The starting design is a 76-residue minibinder that lays its second and fourth helices against a mostly helical face of its target, peptidyl-tRNA hydrolase.

Target sequence: MVLVARKDLKLSAGKLAVQCAHAATSCTLVATRNEKRLFERWKNNGARKICLQVDNLQSLQVIAGQAQSANLITHIVKDAGHTEIPPGTVTVLGIGPGPRRSIDAIVRELKPY

Starting design: SILSDFLNMSPDELEKFWDDMDKNDGKGLTDEELRDMADELEEKGFTFENLEDMSDETRYIAIFEALVAAYFYFNS

The predicted pose of the binder on its target:
């Protein structure tokens, strides 16, 4: 599973962690319903999550479109609208769990967060 | 416990939990509550290395990552 966060938003530590946890939760819920074998493999291999960065919303949307076209599980998290950023701001994209090669083909060039 | 309450949440309650945490910029738990949750997670097999030496960013990410993993481990 890969989590793609917008670096341009400069999220605080707590907010980044919540946004990433939310994306991971939503993606994993879909996997438990629709991709049970992929979910079990991912869970049994340590439920690993990797946080990567993009520079802006447009780059995040390109990655999301590529993941959707590859028929991968995706989920976009939007901010609930408290203090740091406007409500409804797209913050994190979750991809997977899914085939490692398929995910790597999309996110290979992204930097770690 | 906070961990026990979290592990018993329905999927809808879980989504609301993260939304509520987001409304407080991820600071809906005190430092004591985070430490208690980390201790309970370790008791259940989710080990942390040098949690007190971590930066705030690394500590929040590590605990919340383990929390998500624990939820799906015990509810699947």
């Amino acid at each position: 599973m890969v989590l793609v966060a917008r670096k341009d938003l400069k999220l605080s530590a707590g907010k980044l962690a919540v946004q990433c946890a939310h994306a991971a939760t939503s993606c994993t819920l879909v996997a438990t319903r629709n991709e049970k074998r992929l979910f079990e493999r991912w869970k049994n291999n340590g439920a690993r999550k990797i946080c990567l960065q993009v520079d802006n919303l447009q780059s995040l949307q390109v990655i999301a479109g590529q993941a959707q076209s590859a028929n991968l599980i995706t989920h976009i998290v939007k901010d609930a609208g408290h203090t740091e950023i406007p409500p409804g701001t797209v913050t994190v994209l979750g991809i997977g769990p899914g085939p490692r090669r398929s995910i790597d083909a999309i996110v290979r060039e992204l930097k770690p967060y | 416990s906070i961990l026990s309450d979290f592990l018993n949440m329905s999927p809808d309650e879980l989504e609301k939990f993260w939304d509520d945490m987001d409304k407080n910029d991820g600071k809906g738990l005190t430092d004591e509550e985070l430490r208690d949750m980390a201790d309970e997670l370790e008791e259940k097999g989710f080990t942390f290395e040098n949690l007190e030496d971590m930066s705030d960013e690394t500590r929040y990410i590590a605990i919340f990552e383990a929390l998500v993993a624990a939820y799906f481990y015990f509810n699947s």

All structures here are predictions, and every verdict on binding is computed from them rather than measured.

From the binder's helix 2, L14, W18 and M21 rest against the target helix bearing V18, A21, H22 and T25. From helix 4, Y60, I61, F64 and V68 follow the same target helix, while F72 reaches target T25, T28, L29, T32 and F39. At one end, binder D22 and D25 form salt bridges with target K15. Each round mutates the working design, the best so far, and is compared with it.

What happens when V68I and Y73L are made together in helix 4? Predicted affinity decreases, and both are dropped. Binder I68 meets target A21 and K49 just as valine did, while L73 gives up tyrosine's faint contact with target K43. Binder F72 also loses target T25, though Y60 and F64 gain some packing. Neither mutation can be blamed individually.

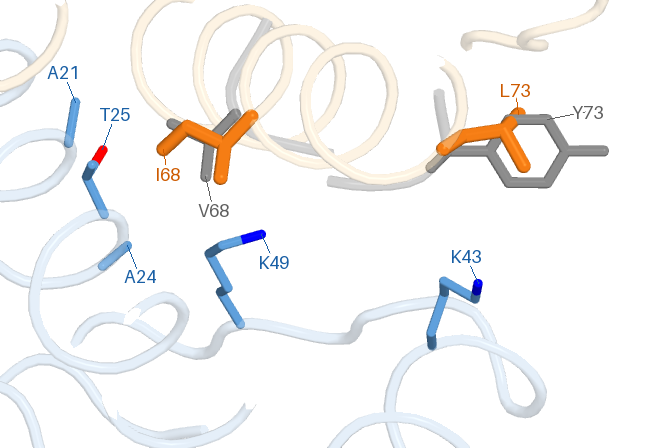
V68I and Y73L near target A21, T25, K43 and K49, with old side chains in gray, new ones in orange and target residues in blue. Only one of the repeated predictions is pictured each time, with dashes for its possible hydrogen bonds; the text follows the consensus of the predictions, so the two can differ.

How does D22F, in helix 2, fare? It is expected to hurt. The aspartate had a salt bridge to target K15 and hydrogen bonds to target Q19 and the A80 backbone. Phenylalanine lies against target K15, V18, Q19, D79 and T83, but its ring cannot make those bonds, and the added packing apparently does not compensate. D22 stays.

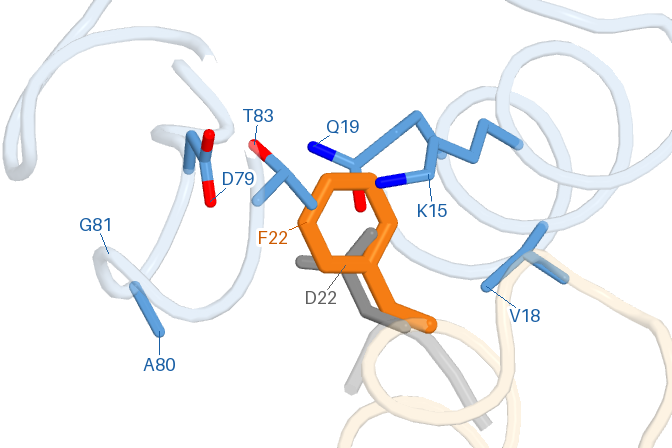
D22F among target K15, V18, Q19, D79, A80 and T83.

Does I2L, in helix 1, make a difference? Predicted affinity is essentially unchanged. Neither side chain keeps any contact with the target, so the interface has little to gain from the swap, and I2 remains.

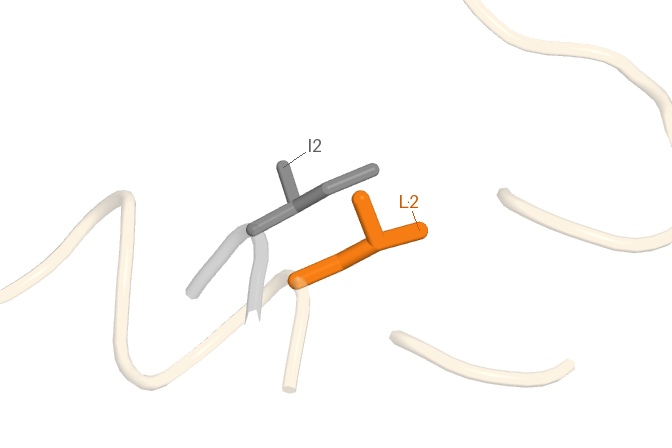
I2L, with no target residue close enough to be drawn.

What comes of pairing L14Q with M21W in helix 2? Predicted affinity decreases sharply, and the model can no longer place the binder reliably. Binder L14 had rested on target T25, and binder M21 on target V18. Making the first polar could weaken nonpolar packing, and enlarging the second could cause crowding, but this round cannot separate the two. Both are discarded.

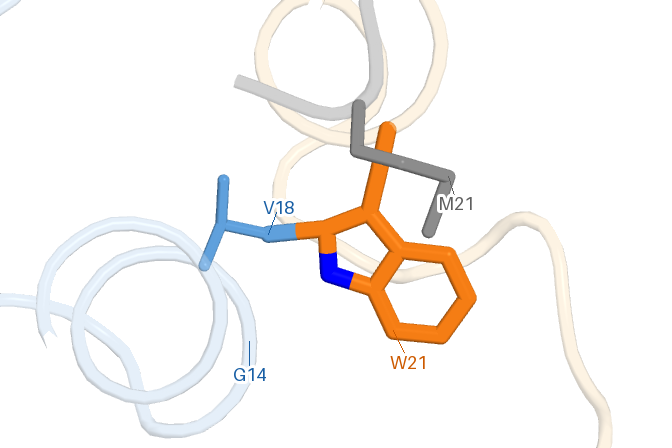
M21W beside target G14 and V18.

And if M21W is combined with A69L in helix 4? This pair is expected to hurt badly, again leaves the binding mode uncertain, and is set aside. Binder A69 had only grazed target A47 and K49, and where leucine would sit is unknown. Tryptophan in place of binder M21 is common to both pairs and so is a suspect, though it has not been tried alone.

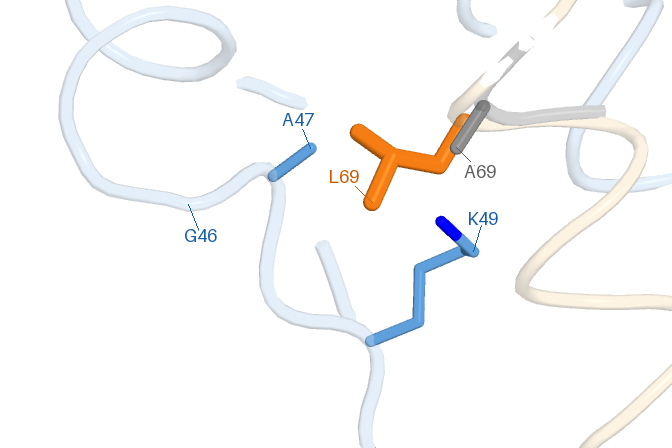
A69L near target G46, A47 and K49.

What do D56P and E65I do in helix 4? They leave predicted affinity about where it was. Proline brushes target A13, as aspartate did. Isoleucine trades glutamate's contact with target K49 for the nonpolar target residues L3 and C20. Elsewhere, binder Y60 and I61 gain packing while P11 and W18 lose some, so the changes may cancel. Neither mutation is kept.

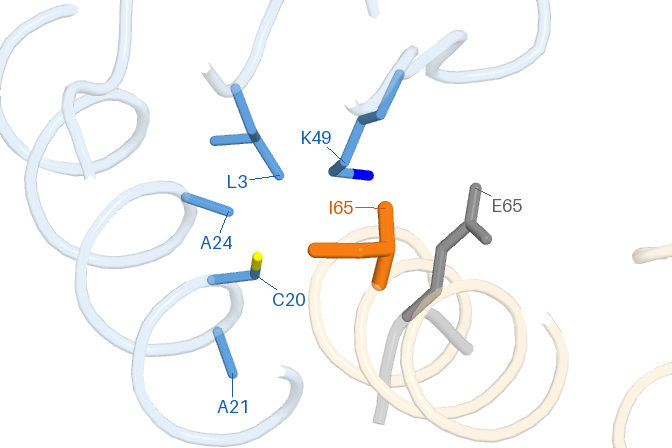
E65I among target L3, C20, A21, A24 and K49.

How does the design respond to W18N in helix 2 with G26V in the following loop? A large decrease in affinity is predicted, and no dependable complex emerges. Binder W18 had covered target A21, H22 and T25 and hydrogen-bonded to T25, a spread that asparagine is too small to match. Binder G26 lay at the fringe of target G14, K15 and V18, where valine might crowd or strain the loop. Either could be responsible, and both are dropped.

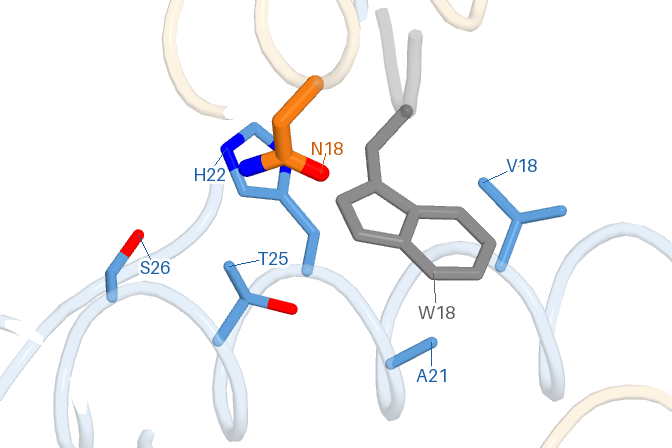
W18N laid onto the earlier design's pose, near target V18, A21, H22 and T25.

What about N24A in that loop, together with F64Q in helix 4? The combination is expected to hurt considerably and is not adopted. Binder position 24 makes no lasting target contact either way, although nearby D25 loses its backbone hydrogen bond to target K15. Binder Q64 still meets target A17 but lets go of V18. A polar amide probably suits that nonpolar patch poorly, though an effect of N24A on the loop cannot be excluded.

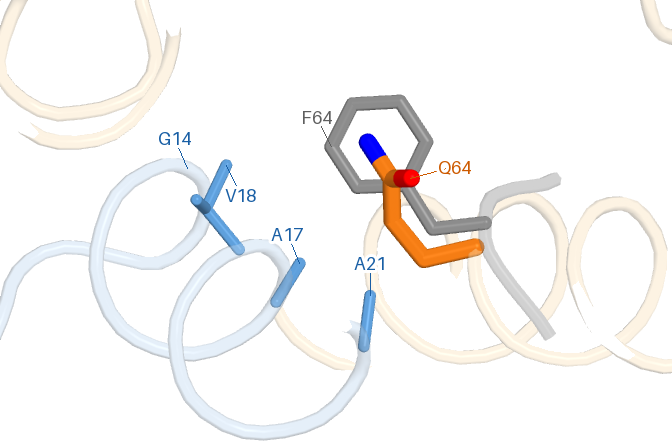
F64Q facing target G14, A17, V18 and A21.

Does reversing a charge in helix 2 with E15K matter? Predicted affinity hardly moves. Glutamate only skimmed target H22, and lysine skims target H22 and L29. Binder D19 gains a hydrogen bond to target H22 while binder D22 loses bonds to target K15 and A80. This edge position seems to tolerate either charge, and E15 stays.

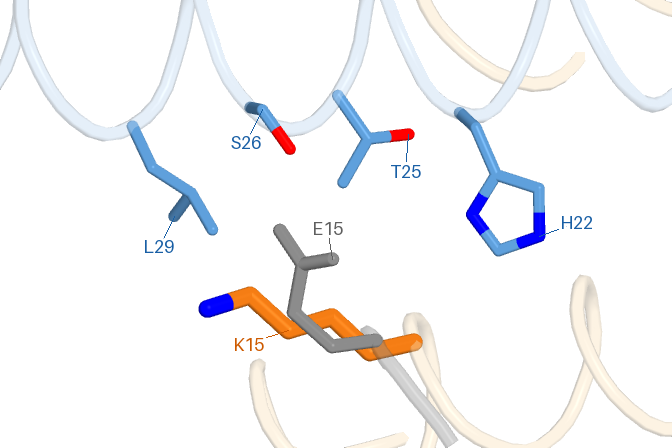
E15K near target H22, T25, S26 and L29.

What does D25S do in the loop? It is expected neither to help nor to hurt. Binder D25 had a salt bridge and a backbone hydrogen bond with target K15, plus a hydrogen bond to target T83, whereas serine makes only glancing contacts. The aspartate also sat near the like charge of target E84, so relief from that repulsion may offset the lost bonds. The working design is unchanged.

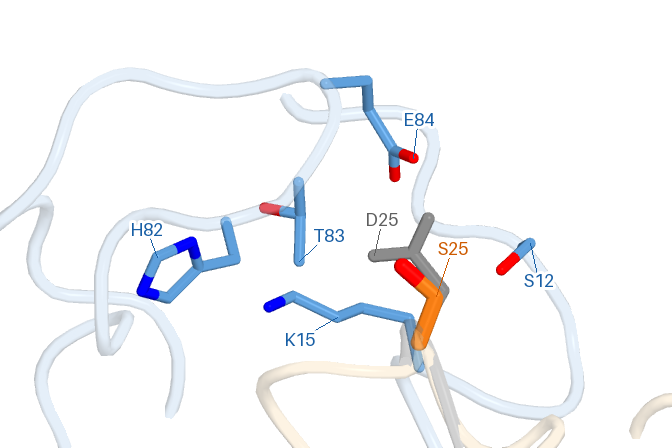
D25S among target S12, K15, H82, T83 and E84.

How does A69D, in helix 4, turn out? Predicted affinity increases greatly. Alanine hardly reached target A47 and K49, but aspartate forms a salt bridge with K49. Placing a negative charge beside this lysine probably accounts for much of the gain. Binder V68 loses its contact with that lysine, E15 settles against target H22, and binder D25 picks up a hydrogen bond to target S12. A69D enters the working design.

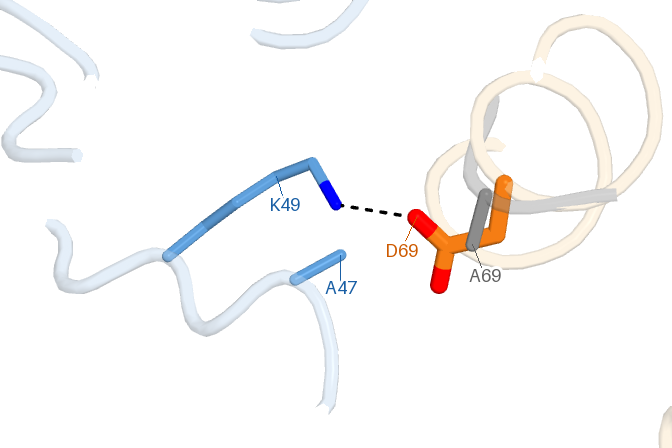
A69D beside target A47 and K49.

What follows from D22A in helix 2 with F64L in helix 4? The pair is expected to help, and both are carried forward. Binder A22 gives up the salt bridge to target K15 and the hydrogen bond to target Q19, but bonds to K15 through its backbone and puts no negative charge near target D79. Phenylalanine removed that charge too and was predicted to hurt, so small size may matter. Binder L64 keeps the nonpolar contacts with target A17 and V18, which binder Y60 now also reaches. The credit cannot be divided between the mutations.

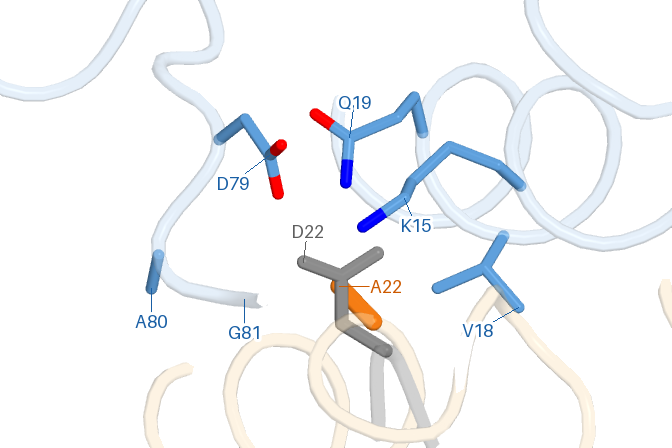
D22A among target K15, V18, Q19, D79 and A80.

Does D12E, in helix 2, change anything? Predicted affinity holds level. The side chain grows by one carbon, keeps its charge and still has no regular contact with the target. D12 is retained.

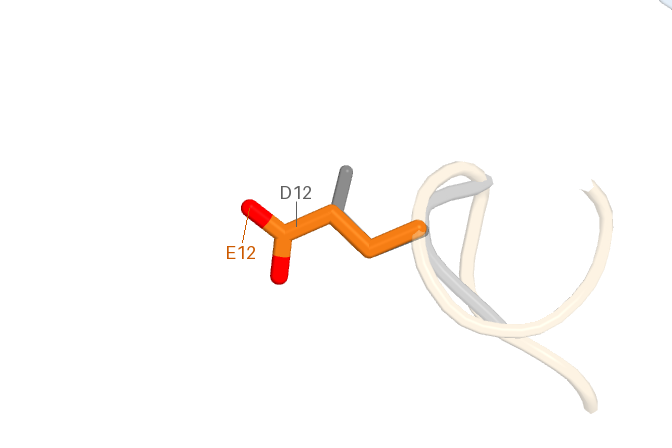
D12E, with no target residue near enough to be shown.

What is the effect of Y60R in helix 4? Little change in affinity is predicted. Tyrosine lay across target G14, A17 and V18, whereas arginine makes no persistent contact. The salt bridge that binder E65 forms with target K49 in the working design also goes, while binder A22 gains packing against target K15. The contacts do not explain why these losses cost so little. Y60 stays.

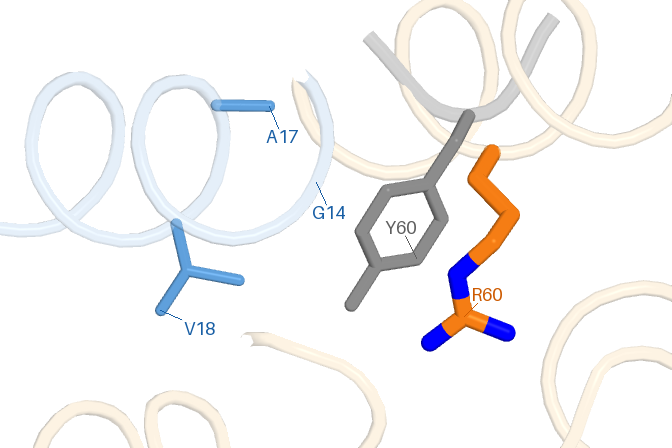
Y60R near target G14, A17 and V18.

How does M21F, in helix 2, do by itself? Predicted affinity decreases steeply, so methionine is kept. Phenylalanine still meets target V18, and binder D25 exchanges its hydrogen bond to target S12 for one to T83, which hardly explains so large a drop. Together with the rounds containing M21W, this suggests that the site accommodates a slim, flexible side chain better than a rigid ring.

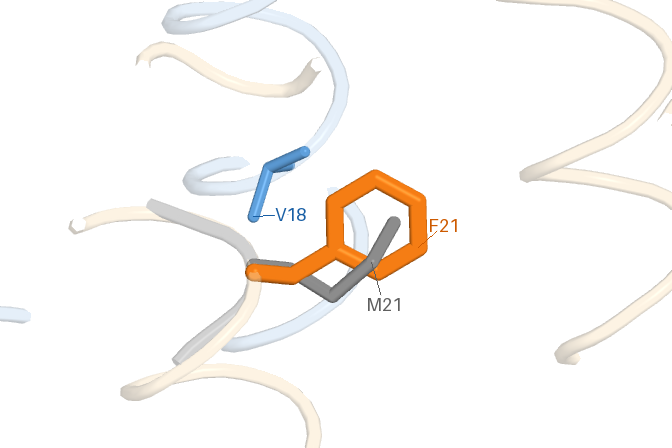
M21F beside target V18.

What happens with P11M in helix 2 and F72L in helix 4? They are expected to hurt a great deal, and neither is taken up. Binder M11 keeps proline's contact with target L29 and adds S26. Binder L72 holds target T28 and finds W42, but loses the ring's contacts with target T25, L29, T32 and F39. Binder W18 also stops packing against target T25. Losing the broad aromatic surface is the likelier cause, although F72L is not tested alone.

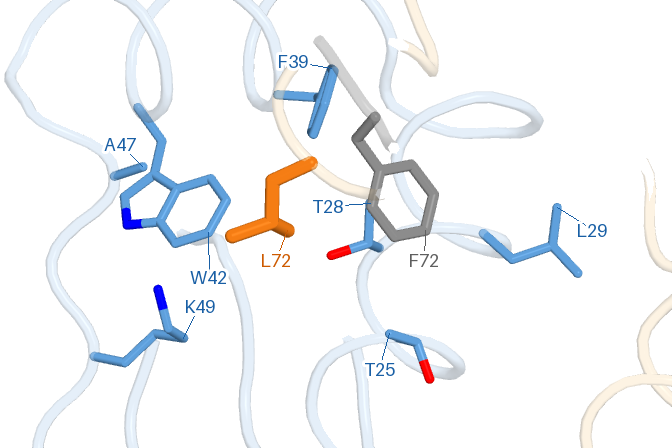
F72L among target T25, T28, L29, F39 and W42.

What does E65M bring to helix 4? Predicted affinity stays much the same. Methionine replaces glutamate's salt bridge to target K49 with packing against target C20, A21 and K49. As with the earlier isoleucine, nonpolar contact seems a fair substitute here, and binder D69 still pairs with the lysine. E65 remains.

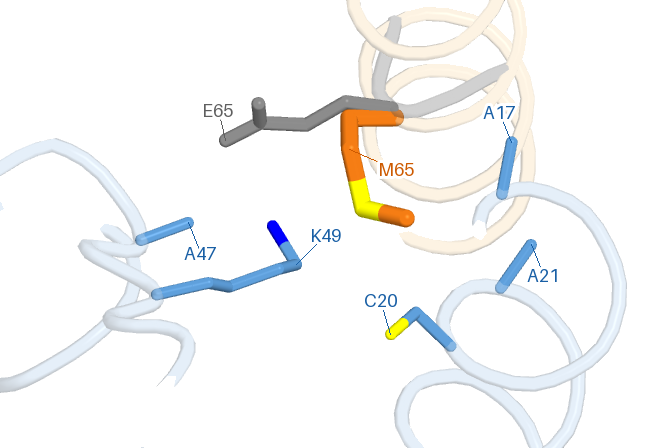
E65M among target A17, C20, A21 and K49.

And E57Q, also in helix 4? A decrease in affinity is predicted, so the mutation is dropped. Glutamine rests against target A13 just as glutamate does, leaving the result unexplained by contacts. The lost negative charge may matter at longer range or within the binder.

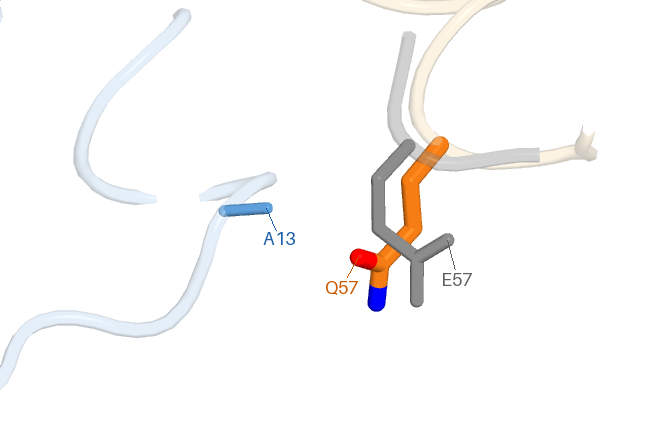
E57Q beside target A13.

The best design overall carries A69D, D22A and F64L. Its predicted affinity is far higher than that of the starting design, and its interface is modelled with confidence.

Final design: SILSDFLNMSPDELEKFWDDMAKNDGKGLTDEELRDMADELEEKGFTFENLEDMSDETRYIAILEALVDAYFYFNS

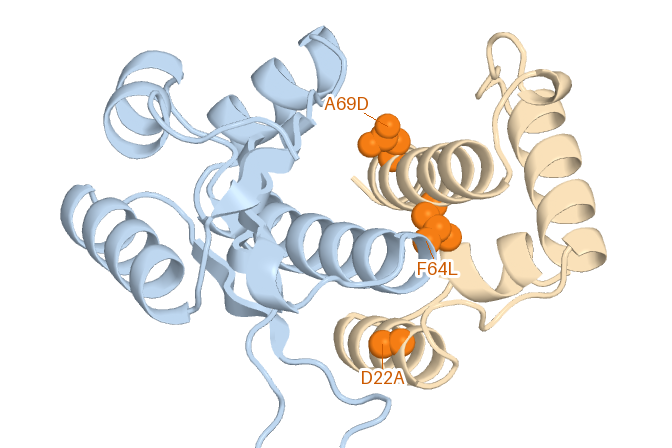
The whole final complex, with the target in pale blue, the binder in pale orange and the side chains that differ from the start as orange spheres.

For this target, the predictions favor nonpolar coverage of its helix from A17 to L29, with an acidic partner for its K49. The clearest single gain comes from aspartate at binder position 69, and the clearest single loss from phenylalanine at position 21, where methionine is preferred against target V18. Evidence from paired mutations also supports large aromatics at binder positions 18 and 72, leucine at 14, a nonpolar residue such as leucine at 64, and alanine at 22, near target K15 and D79. Glutamate is favored over glutamine at binder position 57, while positions 2, 12, 15, 25, 60 and 65 tolerate the substitutions tried. The predictions argue against rings at binder positions 21 and 22 and, less conclusively, against polar replacements at 14 and 64 or smaller side chains at 18 and 72.